The target is isoform 4 of glutathione S-transferase kappa 1.

Target sequence: MGPLPRTVELFYDVLSPYSWLGFEILCRYQNIWNINLQLRPSLITGIMKDSGSLSAMRFLTAVNLEHPEMLEKASRELWMRVWSRNEDITEPQSILAAAEKAGMSAEQAQGLLEKIATPKVKNQLKETTEAACRYGAFGLPITVAHVDGQTHMLFGSDRMELLAHLLGEKWMGPIPPAVNARL

Starting minibinder: SSDEEFEKKLLKAFAHLPEKYEEMIDRIYRKIREARAKGKSEERIKQIISDELNKFNKYRKEYMAKVKAQQ

A model of the two together, with the target as the first chain:
Amino acid sequence: MGPLPRTVELFYDVLSPYSWLGFEILCRYQNIWNINLQLRPSLITGIMKDSGSLSAMRFLTAVNLEHPEMLEKASRELWMRVWSRNEDITEPQSILAAAEKAGMSAEQAQGLLEKIATPKVKNQLKETTEAACRYGAFGLPITVAHVDGQTHMLFGSDRMELLAHLLGEKWMGPIPPAVNARL
Amino acid sequence: SSDEEFEKKLLKAFAHLPEKYEEMIDRIYRKIREARAKGKSEERIKQIISDELNKFNKYRKEYMAKVKAQQ
């Protein structure tokens, strides 16, 4: 039996294209490195005081609370809408379209969308964003690694090699071969 | 690459802390290269990274305290 996975938290906002780069790298490594990757939707405006993503990030927070297995696909689809297709992420219909394209049923997506105005979802997004601030965030993404009783915060998308060193894992570039997973 | 160019544009358009962070990153890589040239262990490399991150966190806290005091 190998050592327990280390917890690595990625705090992100879909309005941060840096967050998207780091997200894809960590998602690729989550089955290779001995880590428990925790995705933390956050609000960049809570750090930098400008907003354009509030409804979308509340939606991802609702996804994380109710259907965490869909969070990766939902987040990726919102990034695709904004940065690859120049499509809206602010309107309810746009969020529903993204959710369905990510693989949610229309009923699931509608139910989650109805929850974005609830105190539970609003407070969770606020708490997640405040946690990023407590870790010392001055922008997104940040990656927080909990290793050997220490906590390390890394800012930016291009820090994954340094993260590998801290974890004692092998950095194999941004697109690792799947067959090299911990044998 | 376009990702590297995009990151540089954002960091240069924003405040003081991102620039100081990049200076720390460059210093980390320089120290790693020097440690490897001296045959130092992976444990030493891990310590270099941890030490620099802790120094930056202290600098950030002090900087933010100064900014707040000037209000």
């Amino acid at each position: 039996m190998g050592p327990l996975p280390r917890t690595v938290e990625l705090f992100y906002d879909v309005l941060s294209p840096y967050s998207w780069l780091g997200f894809e790298i960590l998602c690729r490594y989550q089955n290779i490195w001995n880590i428990n990757l925790q995705l933390r939707p956050s609000l960049i405006t809570g750090i930098m005081k400008d907003s354009g993503s509030l409804s979308a990030m509340r939606f991802l927070t609702a996804v994380n609370l109710e259907h965490p297995e869909m969070l990766e696909k939902a987040s990726r689809e919102l990034w695709m809408r904004v940065w690859s297709r120049n499509e809206d992420i602010t309107e309810p219909q746009s969020i529903l379209a993204a959710a369905e394209k990510a693989g949610m049923s229309a009923e699931q997506a509608q139910g989650l969308l109805e929850k974005i105005a609830t105190p539970k979802v609003k407070n969770q997004l606020k708490e997640t964003t405040e946690a990023a601030c407590r870790y010392g965030a001055f922008g997104l993404p940040i990656t927080v690694a909990h290793v050997d009783g220490q906590t390390h915060m890394l800012f930016g998308s291009d820090r994954m090699e340094l993260l590998a060193h801290l974890l004692g894992e092998k950095w194999m570039g941004p697109i690792p071969p799947a067959v090299n997973a911990r044998l | 690459s376009s990702d590297e160019e995009f990151e540089k544009k954002l960091l240069k358009a924003f405040a003081h802390l991102p620039e100081k962070y990049e200076e720390m990153i460059d210093r980390i890589y320089r120290k790693i290269r020097e440690a490897r040239a001296k045959g130092k262990s992976e444990e030493r490399i891990k310590q270099i990274i941890s030490d620099e991150l802790n120094k930056f966190n202290k600098y950030r806290k002090e900087y933010m305290a100064k900014v707040k005091a000037q209000q």

All structures and effects on binding described here are computed by a model rather than measured.

## Mutant 1

In this model, F6L, E7F, L11Y and R60A appear to leave the binder far worse at binding. In the starting design, Phe6, Glu7 and Leu11 on the first helix rest on the target's Pro17, Tyr18 and Phe155, respectively. Arg60, on the second helix, lies against the target's loop residues Gly136 and Phe138. The mutant cannot be placed reliably, so the loss is untraceable, and the starting design remains the current lead.

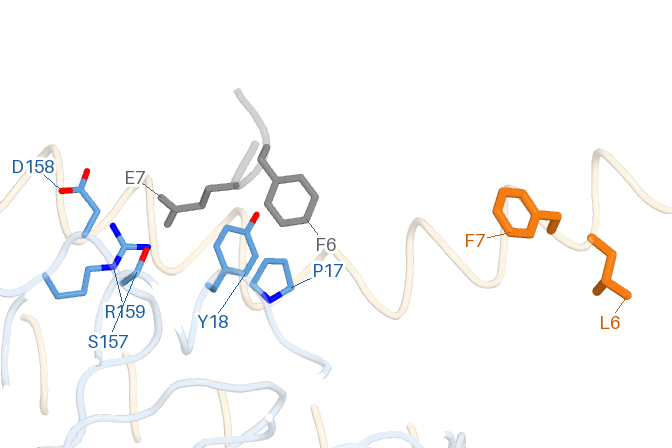
E7F and F6L, overlaid on the earlier pose near target Pro17 and Tyr18, with old side chains gray, new ones orange and target residues blue. Here and below, any dashes link polar atoms that lie close in one sampled model; only those that persist from model to model count as bonds in the text.

## Mutant 2

The predicted verdict on P18G, E34K and N57T is improved binding. Binder Pro18 leans on target Phe138, whereas glycine only grazes it, and positions 34 and 57 hold no steady contact before or after. The binder's Phe14 now reaches that same ring, which may outweigh the lost salt bridge between its Lys46 and target Asp148. All three swaps are carried forward.

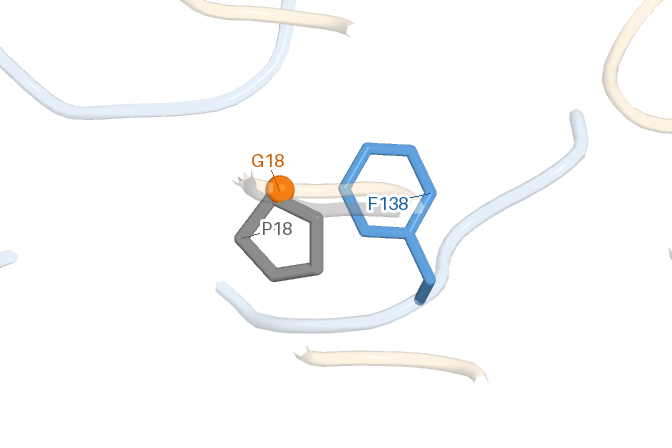
P18G beside target Phe138.

## Mutant 3

With Y21S, I25M, E42K and R60L, the binder is predicted to bind far more weakly than the current lead. Its Tyr21 nestles against target Phe138 and Phe155 and hydrogen-bonds to the latter's backbone; serine trades all this for a hydrogen bond to target Arg159. Lysine at 42 forfeits a hydrogen bond to target His165. Since the binder's Met25 and Leu60 keep their predecessors' partners, the missing aromatic ring is a plausible, though not isolated, cause.

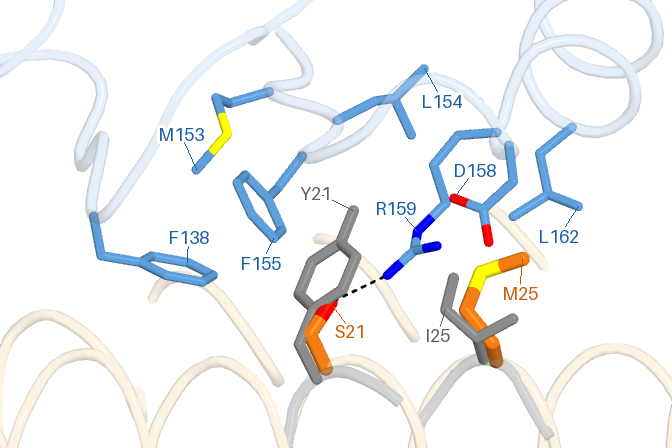
Y21S and I25M near target Phe138, Phe155, Arg159 and Leu162.

## Mutant 4

Upon I25E and L53S, the modelled complex forms far less readily. Binder Ile25 lies along target Arg159, and binder Leu53 covers the target's strand residues His152 and Leu154. No dependable arrangement emerges for the mutant. Glutamate could in principle pair with the arginine, but making both side chains polar probably sacrifices too much hydrophobic packing.

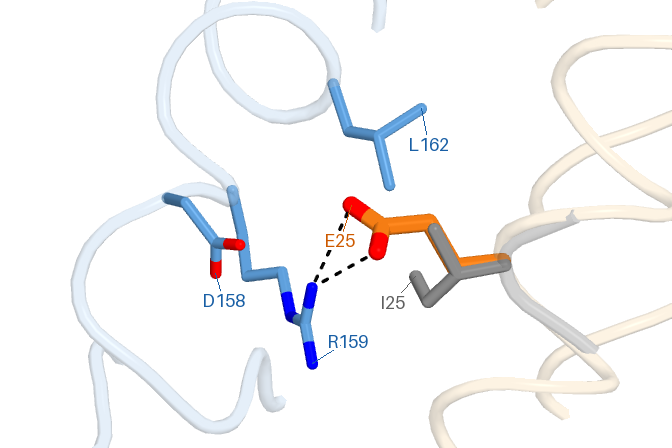
I25E near target Asp158, Arg159 and Leu162.

## Mutant 5

Benchmarked against the current lead, the mutant with L11A, M24A, V67F and A69R ranks higher for predicted binding. None of these positions steadily touches the target in either design, Leu11 having already lost its initial contact. Elsewhere, binder Lys46 regains its salt bridge to target Asp148, while binder Leu53 leaves target His152. The contacts offer no direct explanation for the gain. All four swaps join the current lead.

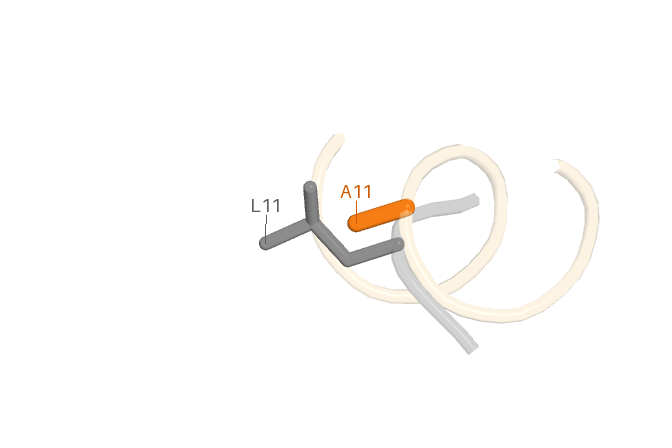
L11A, with no target residue close enough to draw.

## Mutant 6

Together, G18P, E22D, R36K and R60A greatly weaken predicted affinity. Proline recovers its seat on target Phe138, but the shorter Asp22 of the binder loses the salt bridge to target Arg159. Lysine at 36 drops the arginine's hydrogen bond to target His165, and alanine at 60 keeps target Gly136 but not Phe138. These losses may add up, although their shares are unknown.

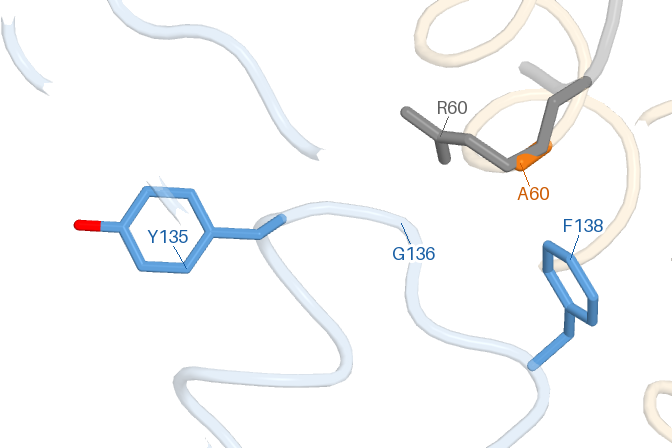
R60A beside target Tyr135, Gly136 and Phe138.

## Mutant 7

In this model, G18V, Y29W and I49H appear to make a much poorer binder. In the current lead, Tyr29 and Ile49 share Leu162 on a target helix, where the isoleucine also meets His165 and Leu166. The mutant finds no trustworthy placement. A bulkier ring and a polar histidine may fit badly on this leucine-rich surface, though valine at 18 could also contribute.

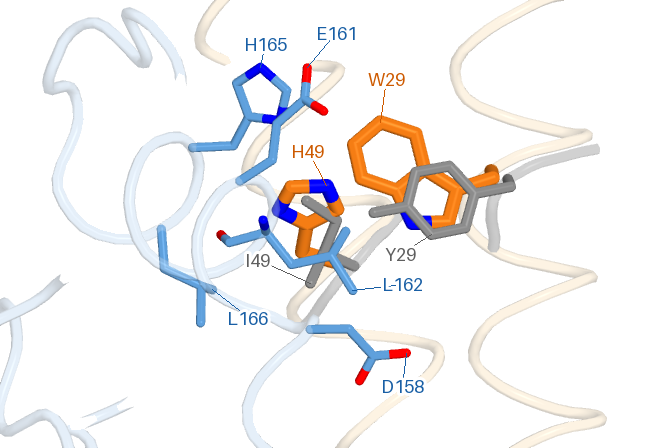
I49H and Y29W facing target Leu162, His165 and Leu166.

## Mutant 8

The computed verdict on E19R, E22D, R36E and R60N is essentially unchanged binding, so the current lead stays. This time binder Asp22 keeps the salt bridge to target Arg159, and binder Asn60 replaces the arginine's packing with a hydrogen bond to the backbone of target Gly136. Position 19 remains out of contact. Position 36 lets go of target His165, suggesting that this bond is dispensable or offset by new contacts, such as binder Asn54 with target Gln150.

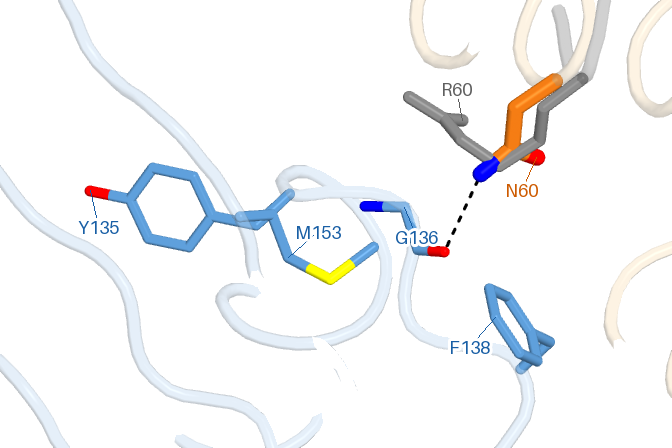
R60N near target Gly136 and Phe138.

## Mutant 9

Carrying G18N, Y29F, I45R and F56T, the binder is expected to bind much more weakly than the current lead. Beforehand, its Tyr29, Ile45 and Phe56 sit on target Leu162, His165 and Phe138, respectively; afterwards, its position is too uncertain to read. Adding charge at 45 or removing the ring at 56 could spoil the packing, and the milder Y29F cannot be judged separately.

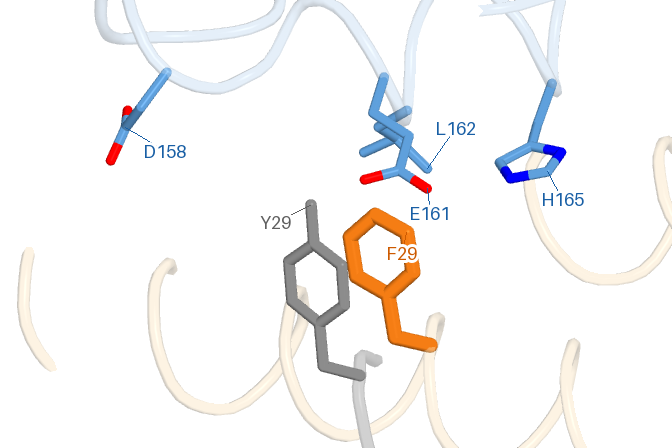
Y29F near target Glu161, Leu162 and His165.

## Mutant 10

Upon R60A and K61L, the complex is predicted to form more readily. Alanine gives up the arginine's hold on target Gly136 and Phe138, merely brushing the glycine. However, binder Leu61 settles against target Arg134 and Gly136, where lysine had no lasting contact. The binder's Tyr21 also gains target Leu154, and its Phe56 gains target Met153.

R60A appeared in mutants 1 and 6, both far worse, so its effect may depend on its company: here the neighbouring leucine seems to take over the loop. Both swaps are kept.

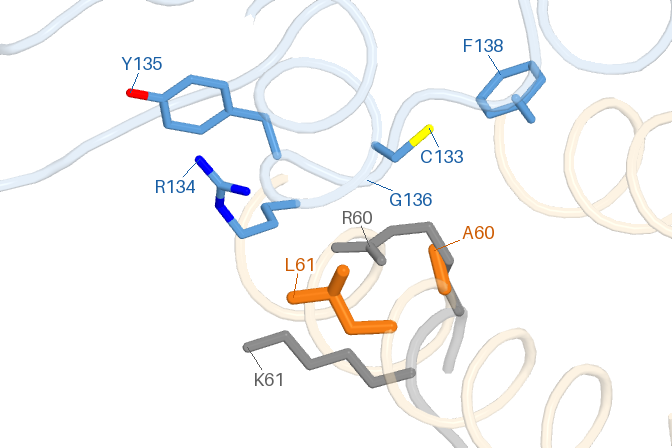
R60A and K61L beside target Arg134, Gly136 and Phe138.

## Mutant 11

Against the current lead, the mutant with L10F and T57K ranks lower for predicted binding. Binder Leu10 skims target Thr45 and Gly46, a touch that phenylalanine loses. Lysine at 57 meets target Tyr135 more fully than threonine does, but binder Tyr21 slips off target Leu154. The new contact may come at the expense of a better fit nearby.

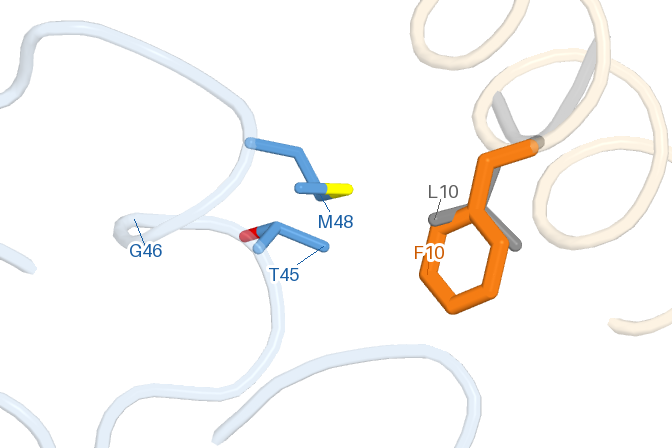
L10F near target Thr45, Gly46 and Met48.

## Mutant 12

The set H16Y, G18R, R36K and I49V leaves predicted affinity about as it is, and is not adopted. Binder Arg18 lies across target Phe138 and Phe155, adding packing that glycine lacks, while position 16 stays clear. Valine at 49 retains target Leu162 and Leu166, but positions 36 and 49 both lose target His165. The contacts recently gained on target Met153 and Leu154 also lapse, so gains and losses plausibly cancel.

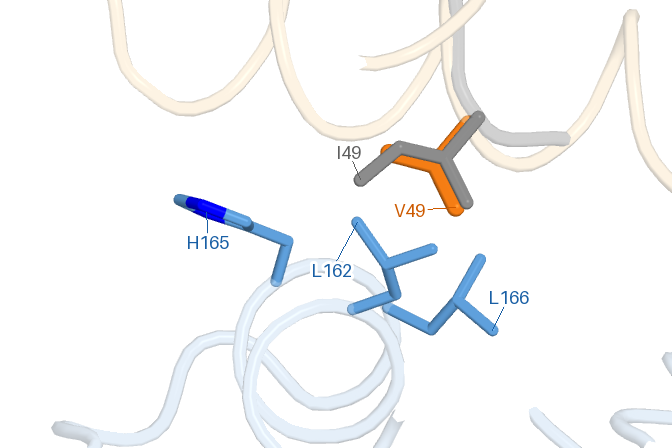
I49V facing target Leu162, His165 and Leu166.

## Mutant 13

In this model, F14M, I28W and K46L appear to impair binding severely. The current lead sets Phe14 on target Phe138 and Ile28 on target Leu162, while its Lys46 pairs with target Asp148 and touches Leu166. With no credible geometry for the mutant, a lost ring, crowding by tryptophan and a lost charge all remain possible causes.

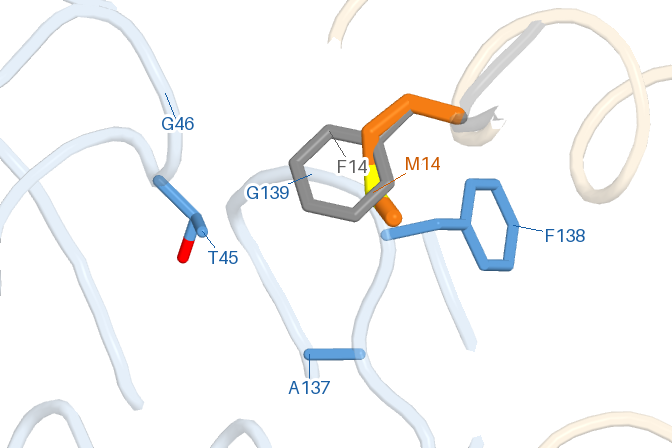
F14M, overlaid on the earlier pose near target Ala137, Phe138 and Gly139.

## Mutant 14

The predicted verdict on I25W and L53V is sharply reduced binding. Tryptophan keeps target Arg159 and adds Leu162, while valine keeps target Leu154 and adds His152. Yet binder Tyr21 parts from target Leu154, and binder Phe56 from target Met153. Resizing these side chains may shift how the helices sit; touching more residues need not mean fitting better.

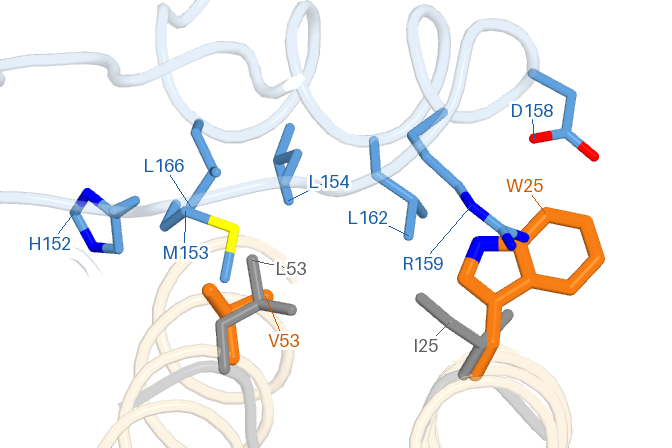
L53V and I25W near target His152, Leu154, Arg159 and Leu162.

## Mutant 15

With E42H and T57S, the binder is predicted to bind more weakly than the current lead. Histidine loses the hydrogen bond from binder Glu42 to target His165, whereas serine, like threonine, only brushes target Tyr135 and Met153. Binder Tyr21 again leaves target Leu154. The change at 42 looks the likelier cause, though neither swap is tested alone.

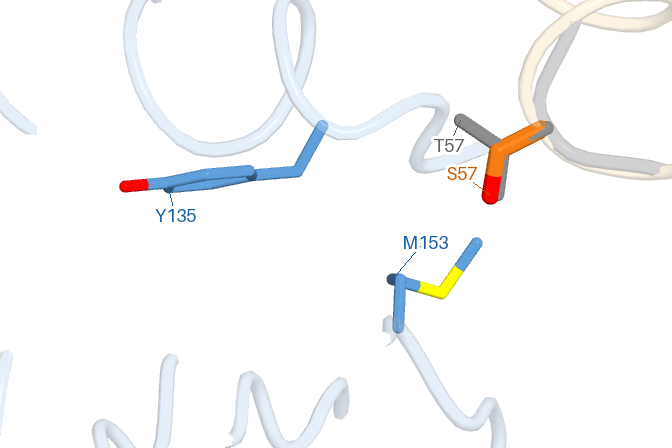
T57S beside target Tyr135 and Met153.

## What the target favors

Mutant 10 is the best design overall, with far better predicted binding than the start and a confidently modelled interface. It carries L11A, P18G, M24A, E34K, N57T, R60A, K61L, V67F and A69R.

Final sequence: SSDEEFEKKLAKAFAHLGEKYEEAIDRIYRKIRKARAKGKSEERIKQIISDELNKFTKYALEYMAKFKRQQ

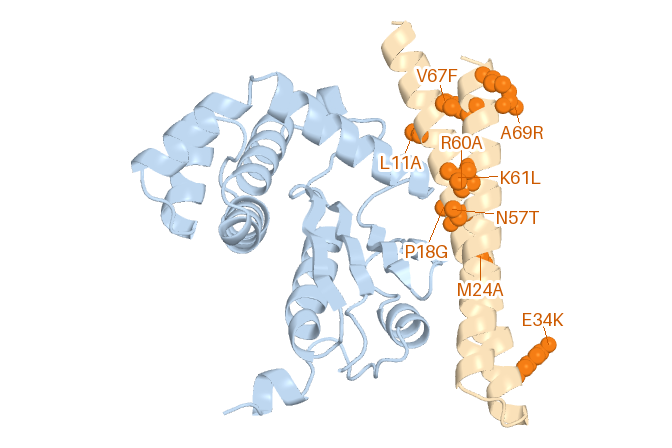
The final complex, with the target pale blue, the binder pale orange and side chains that differ from the start as orange spheres.

The predictions favor aromatic binder residues at 14, 21 and 56 around target Phe138, with the tyrosine at 21 also bonding to the backbone of target Phe155. They favor medium-sized aliphatic side chains at binder positions 25, 28, 45, 49 and 53, alongside Tyr29, to cover the target's Leu154, Arg159, Leu162, His165 and Leu166. Valine at 49 appears tolerable. Alanine at 60 with leucine at 61 suits the target loop around Gly136.

The favored polar partners are an acid at binder position 22 for target Arg159, glutamate at 42 for target His165, and lysine at 46 for target Asp148. The predictions discourage removing the aromatic rings, putting polar or charged groups in the aliphatic patch, or introducing tryptophan at 25, 28 or 29. Because every mutant combines swaps, each preference for a single position remains an inference.